# Side-chain substitutions in a minibinder against a streptococcal glycosyltransferase

The target was a glycosyltransferase from *Streptococcus*, possibly a single domain of the enzyme.

Target sequence: MKVNILMSTYNGQQFLAEQIRSIQDQSYTDWTLFIRDDGSSDNTKEILKDFEHQDSRIHLIDSDKSDNLGVIKSFHKLVNHHRADYYFFSDQDDVWLPNKLELSLKEAQNYLADLPLMVYM

Starting binder: MILEEIKKSGSSPLMVRLVKDYMPAYMPDGNAMAIEGDKSYIFEKLEDGSYVLEIYNSDPDADEPLEEEYISEEEADKIIEEKLKKLQVVKLN

Structure prediction before any mutation:
Amino acid sequence: MKVNILMSTYNGQQFLAEQIRSIQDQSYTDWTLFIRDDGSSDNTKEILKDFEHQDSRIHLIDSDKSDNLGVIKSFHKLVNHHRADYYFFSDQDDVWLPNKLELSLKEAQNYLADLPLMVYM
Amino acid sequence: MILEEIKKSGSSPLMVRLVKDYMPAYMPDGNAMAIEGDKSYIFEKLEDGSYVLEIYNSDPDADEPLEEEYISEEEADKIIEEKLKKLQVVKLN
Repeated sequence: MKVNILMSTYNGQQFLAEQIRSIQDQSYTDWTLFIRDDGSSDNTKEILKDFEHQDSRIHLIDSDKSDNLGVIKSFHKLVNHHRADYYFFSDQDDVWLPNKLELSLKEAQNYLADLPLMVYM
Repeated sequence: MILEEIKKSGSSPLMVRLVKDYMPAYMPDGNAMAIEGDKSYIFEKLEDGSYVLEIYNSDPDADEPLEEEYISEEEADKIIEEKLKKLQVVKLN
């Protein structure tokens, strides 16, 4: 089972580190975080590079580019770049509770495994 | 309609499970995307409420769409609803 977490960032220097730490603190640990920066002009890219260096589960996509595509196209690139069984979408400023992945993946077991599933709040 | 319930919630998808290369997703700003087989779709909502529908090969190296169509909100909602009907859509409380 492959679990990808997708994050698009834009001028997120104020809240980004707290958000990424909430992902690192998840009780479910077998995930990969793919991040695409959407052309930030603040300290966001430096923060991202530090996290990628420190945690082998964190990967930057398009790190040598500065295109601002907008949120939907940024997520589209993220989804198409690395395929997985489960995709979690993360905003750069919406801290996750420690059991979010664990509870979400457990909830998915209540539904037919051979049919696609979308869960929303 | 599934789409109407998602719009009322104001939420983005929490989690999507992909099976047989099928994954639609709807965002609360009215934008949507979908993977279906070897194609991917972007529904980008314009300021006047109409949409640009872009269709790509599901090739991560593709930078340009195969097709680009301007469609009404009604037509976009219909297409998105048909894609949502093919999956299990669950609201968590």

All structures and effects on binding described here were computed, not measured, and reflect how a structure prediction model judged the interface.

## 1. R17M

With R17M, in its first strand, the binder was predicted to bind about as tightly as the starting design, which remained the running best. Arginine had formed hydrogen bonds to target Y86 and the backbone of A108, L112 and L115. Methionine gave these up but still lay against Y86, A113 and L117, suggesting that the arginine's polar network contributed little net benefit.

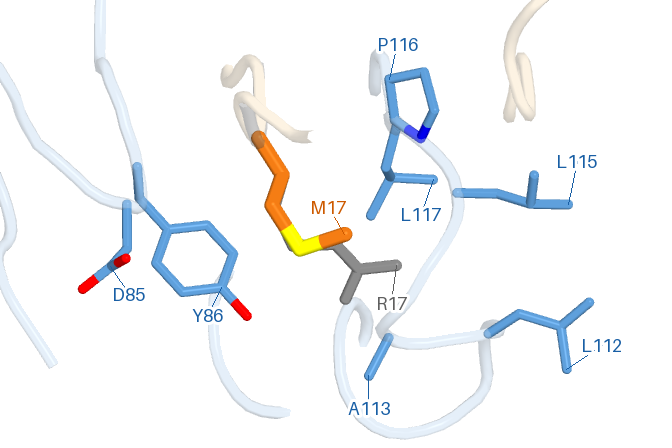
R17M near target Y86, A113 and L117, with the old side chain gray, the new one orange and target residues blue. Throughout, dashed lines are the polar contacts of just the one model drawn; some don't hold up in repeat predictions, and the text doesn't count them.

## 2. V19G

Once V19G was made, further along that strand, the predicted interaction was preserved, and the running best stood. Valine had rested on the target loop at D114, L115 and P116, whereas glycine only grazed P116. This packing appeared dispensable.

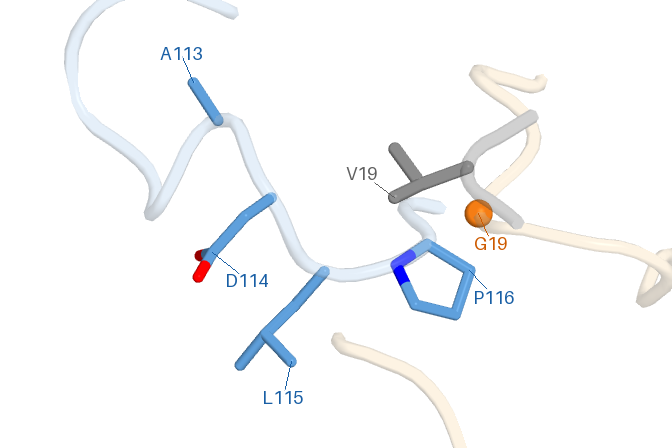
V19G beside target D114, L115 and P116.

## 3. M33Q

The M33Q substitution, in the binder's third strand, was neutral for predicted affinity and was not kept. The polar glutamine retained methionine's contacts with target I72 and H76 but lost the aromatic F75 and F89. Partial coverage of this largely hydrophobic patch seemed sufficient.

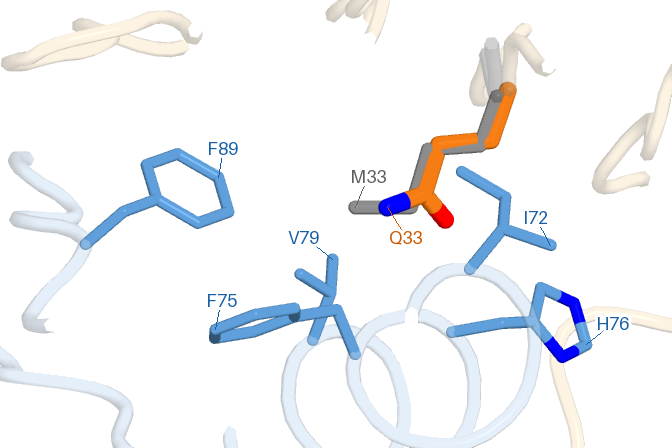
M33Q with target I72, F75, H76, V79 and F89.

## 4. V16I

With V16I, in the first strand, the binder was expected to bind much like the running best, which was retained. Both β-branched residues touched target F89 and M118 and formed a backbone hydrogen bond with Y87. The extra methylene found no new partner.

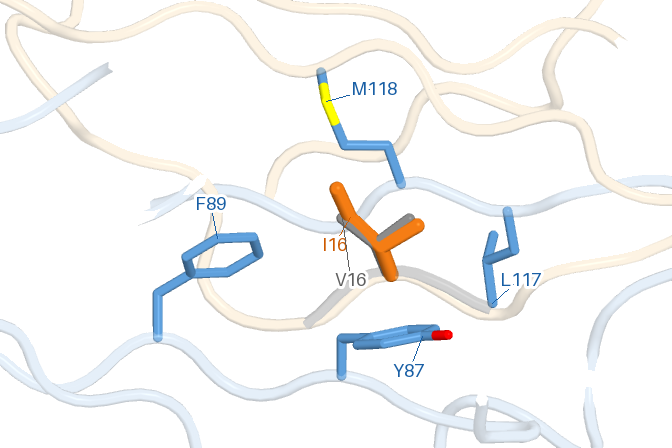
V16I among target Y87, F89 and M118.

## 5. E54W

Once E54W was made, in the binder's fifth strand, the modelled interaction was essentially unchanged, and valued no more highly than the running best, which stayed. A salt bridge to target K73 gave way to tryptophan lying against that lysine. Either the new packing compensated or the ion pair had mattered little.

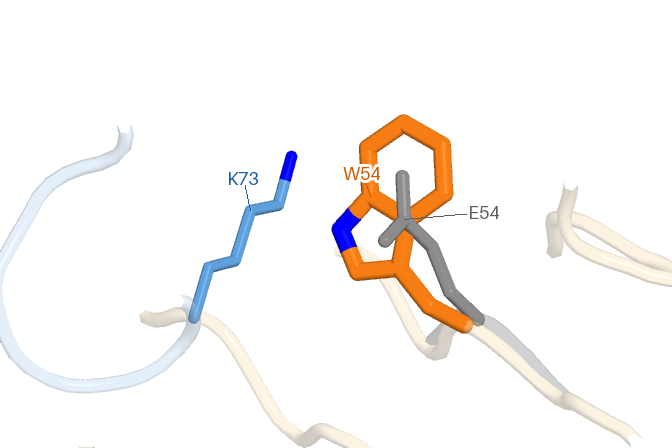
E54W next to target K73.

## 6. M15F

The M15F substitution enhanced predicted affinity, and this mutant became the running best. From the first strand, methionine had reached into a pocket formed by target Y86, F88, S104, A108 and V119. Phenylalanine kept these neighbours and the backbone hydrogen bond to V119, and also reached L117. Its broad, rigid ring probably filled this partly aromatic hollow between helix and strands more completely.

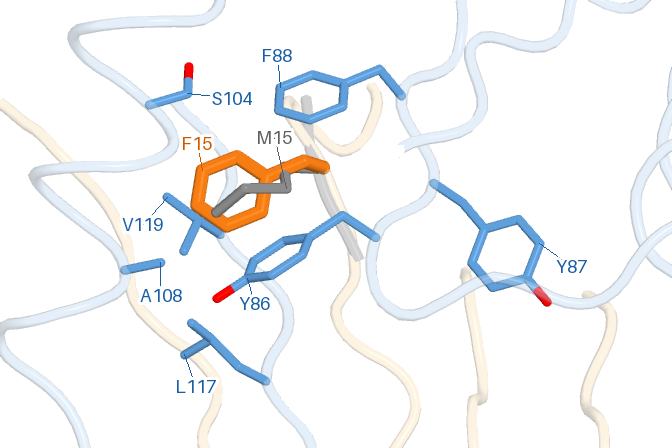
M15F among target Y86, F88, S104, A108, L117 and V119.

## 7. R17K

With R17K added to F15, the binder was predicted to bind more tightly, and the double mutant became the running best. Lysine kept contact with target Y86 and L117, but exchanged arginine's side-chain hydrogen bonds for a bond to the A113 backbone. A slim chain with a compact charged tip may have suited this loop better. Methionine, tested before F15 was present, had offered a slim chain without such a tip and brought no gain.

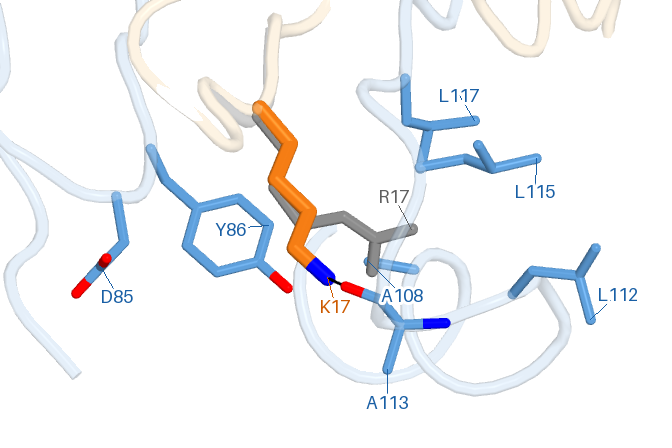
R17K with target Y86, A108, L112, A113, L115 and L117.

## 8. F15I

Once F15I was made, the predicted interaction was severely undermined, so phenylalanine stayed. Isoleucine still met target Y86, F88, S104 and V119 but no longer reached A108 or L117, and neighbouring binder V16 lost contact with Y87 and M118. Reach apparently mattered beyond hydrophobicity alone: methionine had extended to A108, and phenylalanine to both A108 and L117.

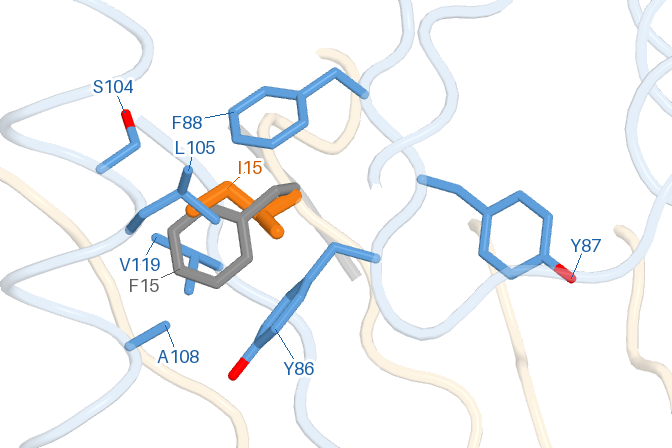
F15I among target Y86, F88, S104, A108 and V119.

## 9. P60E

The P60E substitution, in a binder loop, left predicted affinity about level and was not adopted. Proline had leaned on target H81, while glutamate only brushed N80. Neither seemed important to the interface.

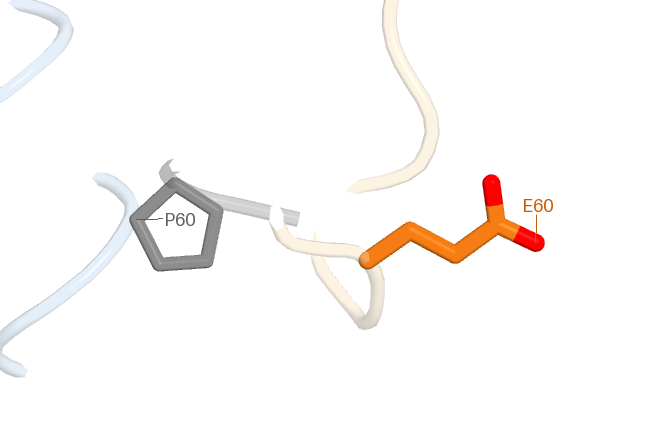
P60E, with the old binder laid onto the new pose and no target residue close enough to be drawn.

## 10. V90L

With V90L, in its C-terminal strand, the binder was predicted to bind more loosely, and valine was retained. Leucine kept the contact with target Y111 and the backbone hydrogen bonds to M118 and Y120, and additionally reached E107 and V119. However, binder L92 lost E107. The longer side chain may have crowded its neighbour, and leucine also favours strand geometry less than valine does.

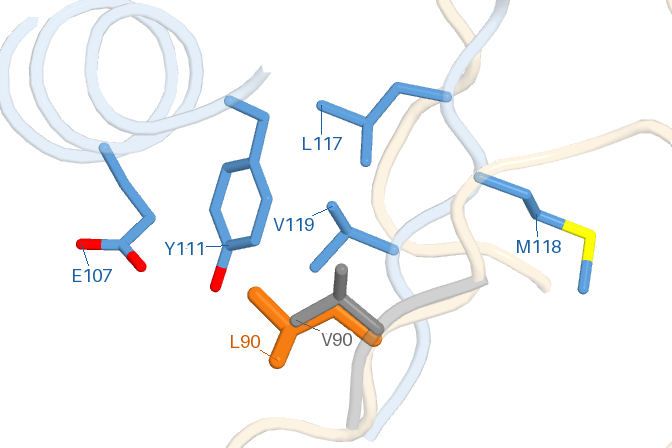
V90L near target E107, Y111, M118 and V119.

## 11. Q88N

Once Q88N was made, in the same strand, the modelled interaction was weakened, and the running best stood. Glutamine had lain along target L112, L115 and L117, hydrogen bonding to the backbone of L112 and L115. Asparagine kept the main-chain pairing with P116 and M118 but lost those side-chain bonds and all contact with L112. Its amide, on a chain shorter by a methylene, probably fell short of the loop.

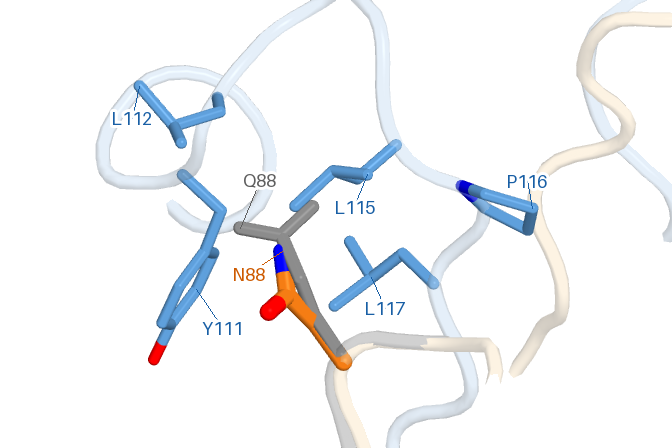
Q88N beside target L112, L115, P116 and L117.

## 12. K17Y

The K17Y substitution reduced predicted affinity, and lysine stayed. Tyrosine still hydrogen bonded to the target A113 backbone and added packing against D85 and A113. Meanwhile, binder F15 lost L117, and V16 lost Y87 and F89. Unlike the flexible side chains tried here, the rigid ring may have disturbed the seating of the strand, so the bond to A113 was not enough by itself.

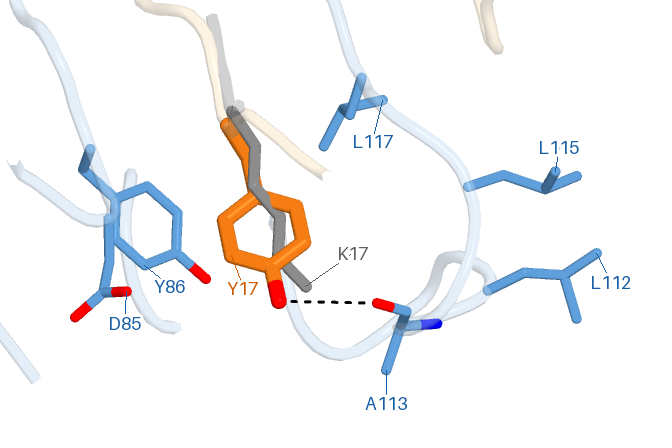
K17Y with target D85, Y86, A113 and L117.

## 13. D61E

With D61E, in a loop, the binder was expected to bind just like the running best, which remained in place. Aspartate had no stable target contact, and the longer glutamate only skimmed target K65, consistent with a peripheral position.

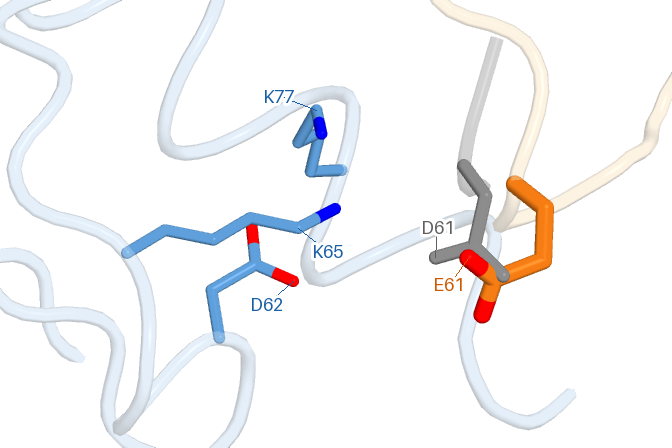
D61E near target D62, K65 and K77.

## 14. L92I

Once L92I was made, near the binder's C-terminus, the predicted interaction was undermined, so leucine was kept. Isoleucine preserved the contact with target V119 and the backbone hydrogen bond to Y120, but lost E107. Branching closer to the backbone probably prevented it from spanning the gap between target strand and helix.

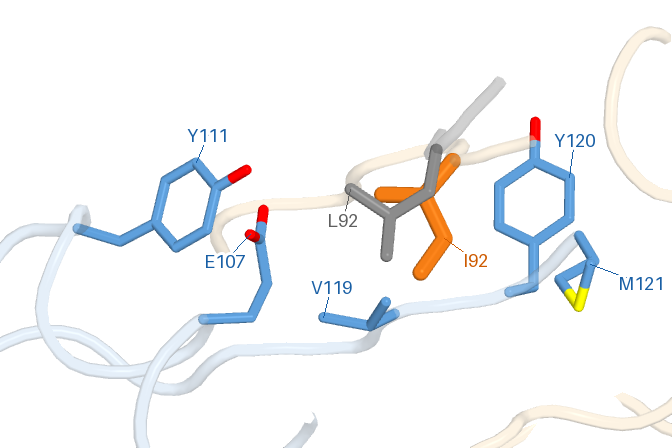
L92I with target E107, V119 and Y120.

## 15. K86R

The K86R substitution, in the binder's second helix, was neutral for predicted affinity and was not carried forward. Both cationic side chains made only glancing contact with target P116, which offered no charge to pair with.

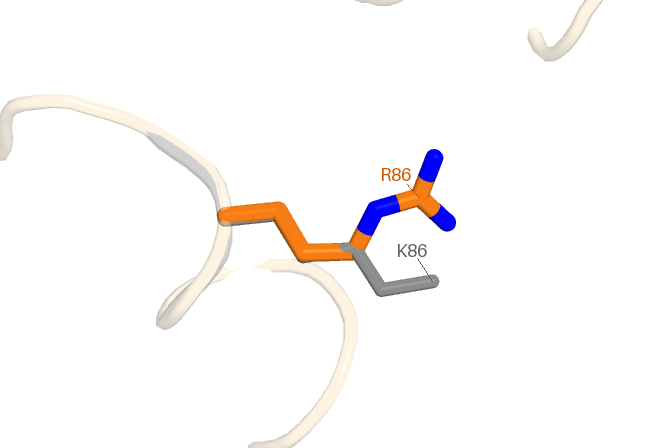
K86R, with no target residue close enough to be drawn.

## 16. P24F

With P24F, in its second strand, the binder was predicted to bind far more tightly, and this mutant became the running best. Direct contacts did not explain the gain, since phenylalanine, like proline, scarcely reached target M118. Elsewhere, binder A25 and M33 gained contact with target F89 and binder E44 with target I72, while binder V16 lost Y87 and F89, and M23 lost V79. Proline lacks a backbone NH and fits poorly within strands, so replacing it may have let the binder's sheet settle differently against the target.

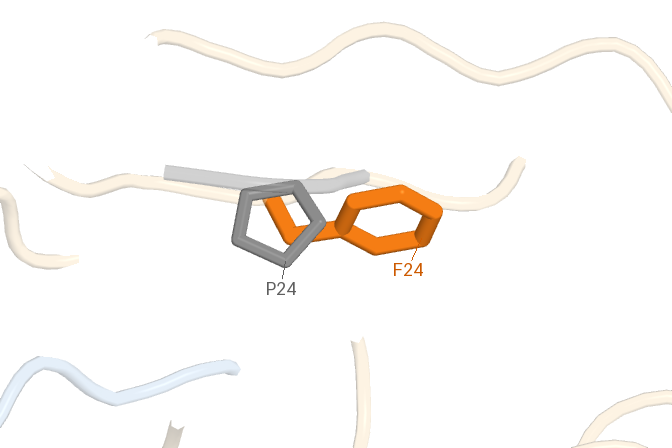
P24F, with no target residue close enough to be drawn.

## 17. E44R

Once E44R was made, in the binder's fourth strand, the modelled interaction was preserved, and the running best stood. Arginine still touched target I72 but replaced the salt bridge to K73 with packing that brought like charges close together. As with E54W, pairing with K73 appeared individually dispensable, perhaps because the other glutamate remained.

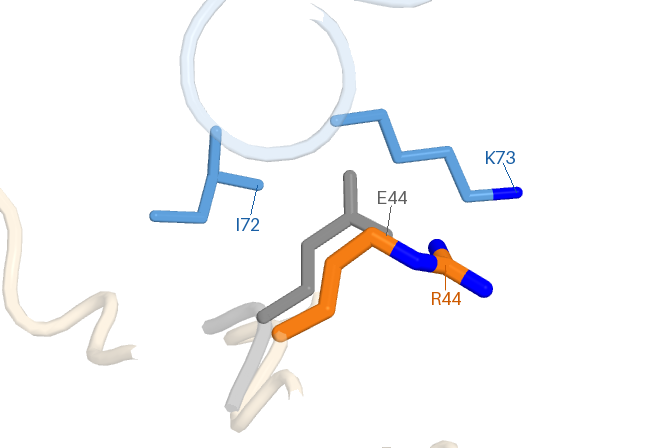
E44R next to target I72 and K73.

## 18. N31H

The N31H substitution, in the third strand, made little difference to predicted affinity and was not retained. Histidine rested on target I72 as asparagine had, and the small contact shifts elsewhere brought no evident advantage.

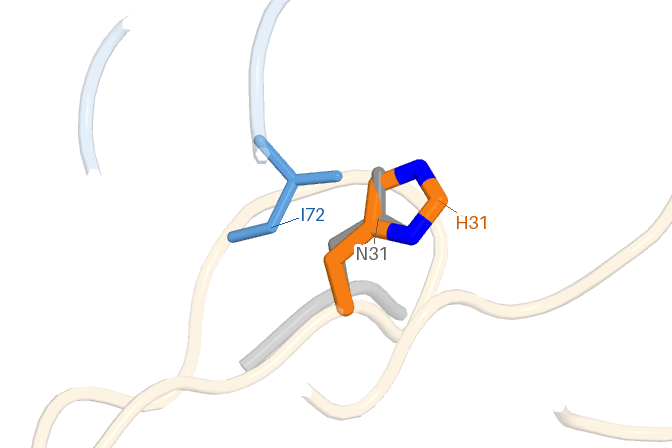
N31H beside target I72.

## The resulting design and the target's preferences

The best design overall carried M15F, R17K and P24F. It was predicted to bind far better than the starting binder, with a confidently modelled interface.

Final binder: MILEEIKKSGSSPLFVKLVKDYMFAYMPDGNAMAIEGDKSYIFEKLEDGSYVLEIYNSDPDADEPLEEEYISEEEADKIIEEKLKKLQVVKLN

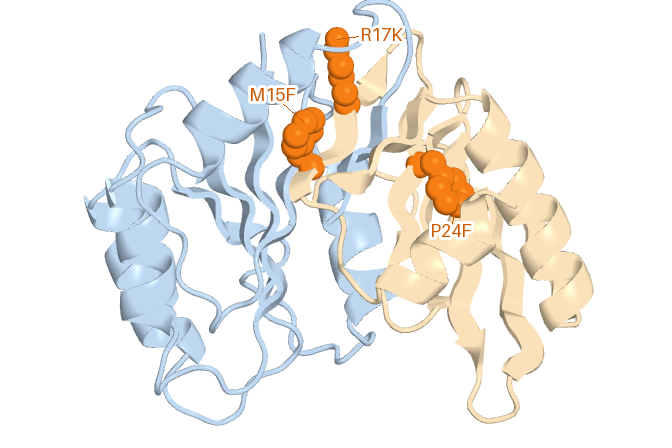
The whole final complex, with the target pale blue, the binder pale orange and side chains that differ from the start as orange spheres.

The predictions favoured a binder that paired backbone to backbone with the target's strands: binder residues 14–18 with target D85, Y87, L117 and V119, and binder residues 88–92 with target P116, M118 and Y120. Every predicted loss came from these segments, although the main-chain hydrogen bonds at the substituted positions survived, which pointed to side-chain fit.

In the first segment, the models preferred phenylalanine at binder position 15, large enough to reach target A108 and L117, and a flexible side chain at 17, with lysine the best tried. In the second, they preferred glutamine at 88, long enough to bond to the backbone of the target loop, compact valine at 90 against target Y111, and leucine at 92 reaching target E107. Behind the interface, phenylalanine was strongly favoured over proline at binder position 24, probably for an indirect reason.

The substitutions to avoid, by these predictions, were isoleucine at 15 or 92, tyrosine at 17, asparagine at 88 and leucine at 90. Extra contacts did not help where neighbouring residues lost theirs. Single changes facing the target helix around I72, K73 and H76, or in the binder's outlying loop, made little predicted difference, so the models rewarded close fit along the paired strands more than any one peripheral salt bridge.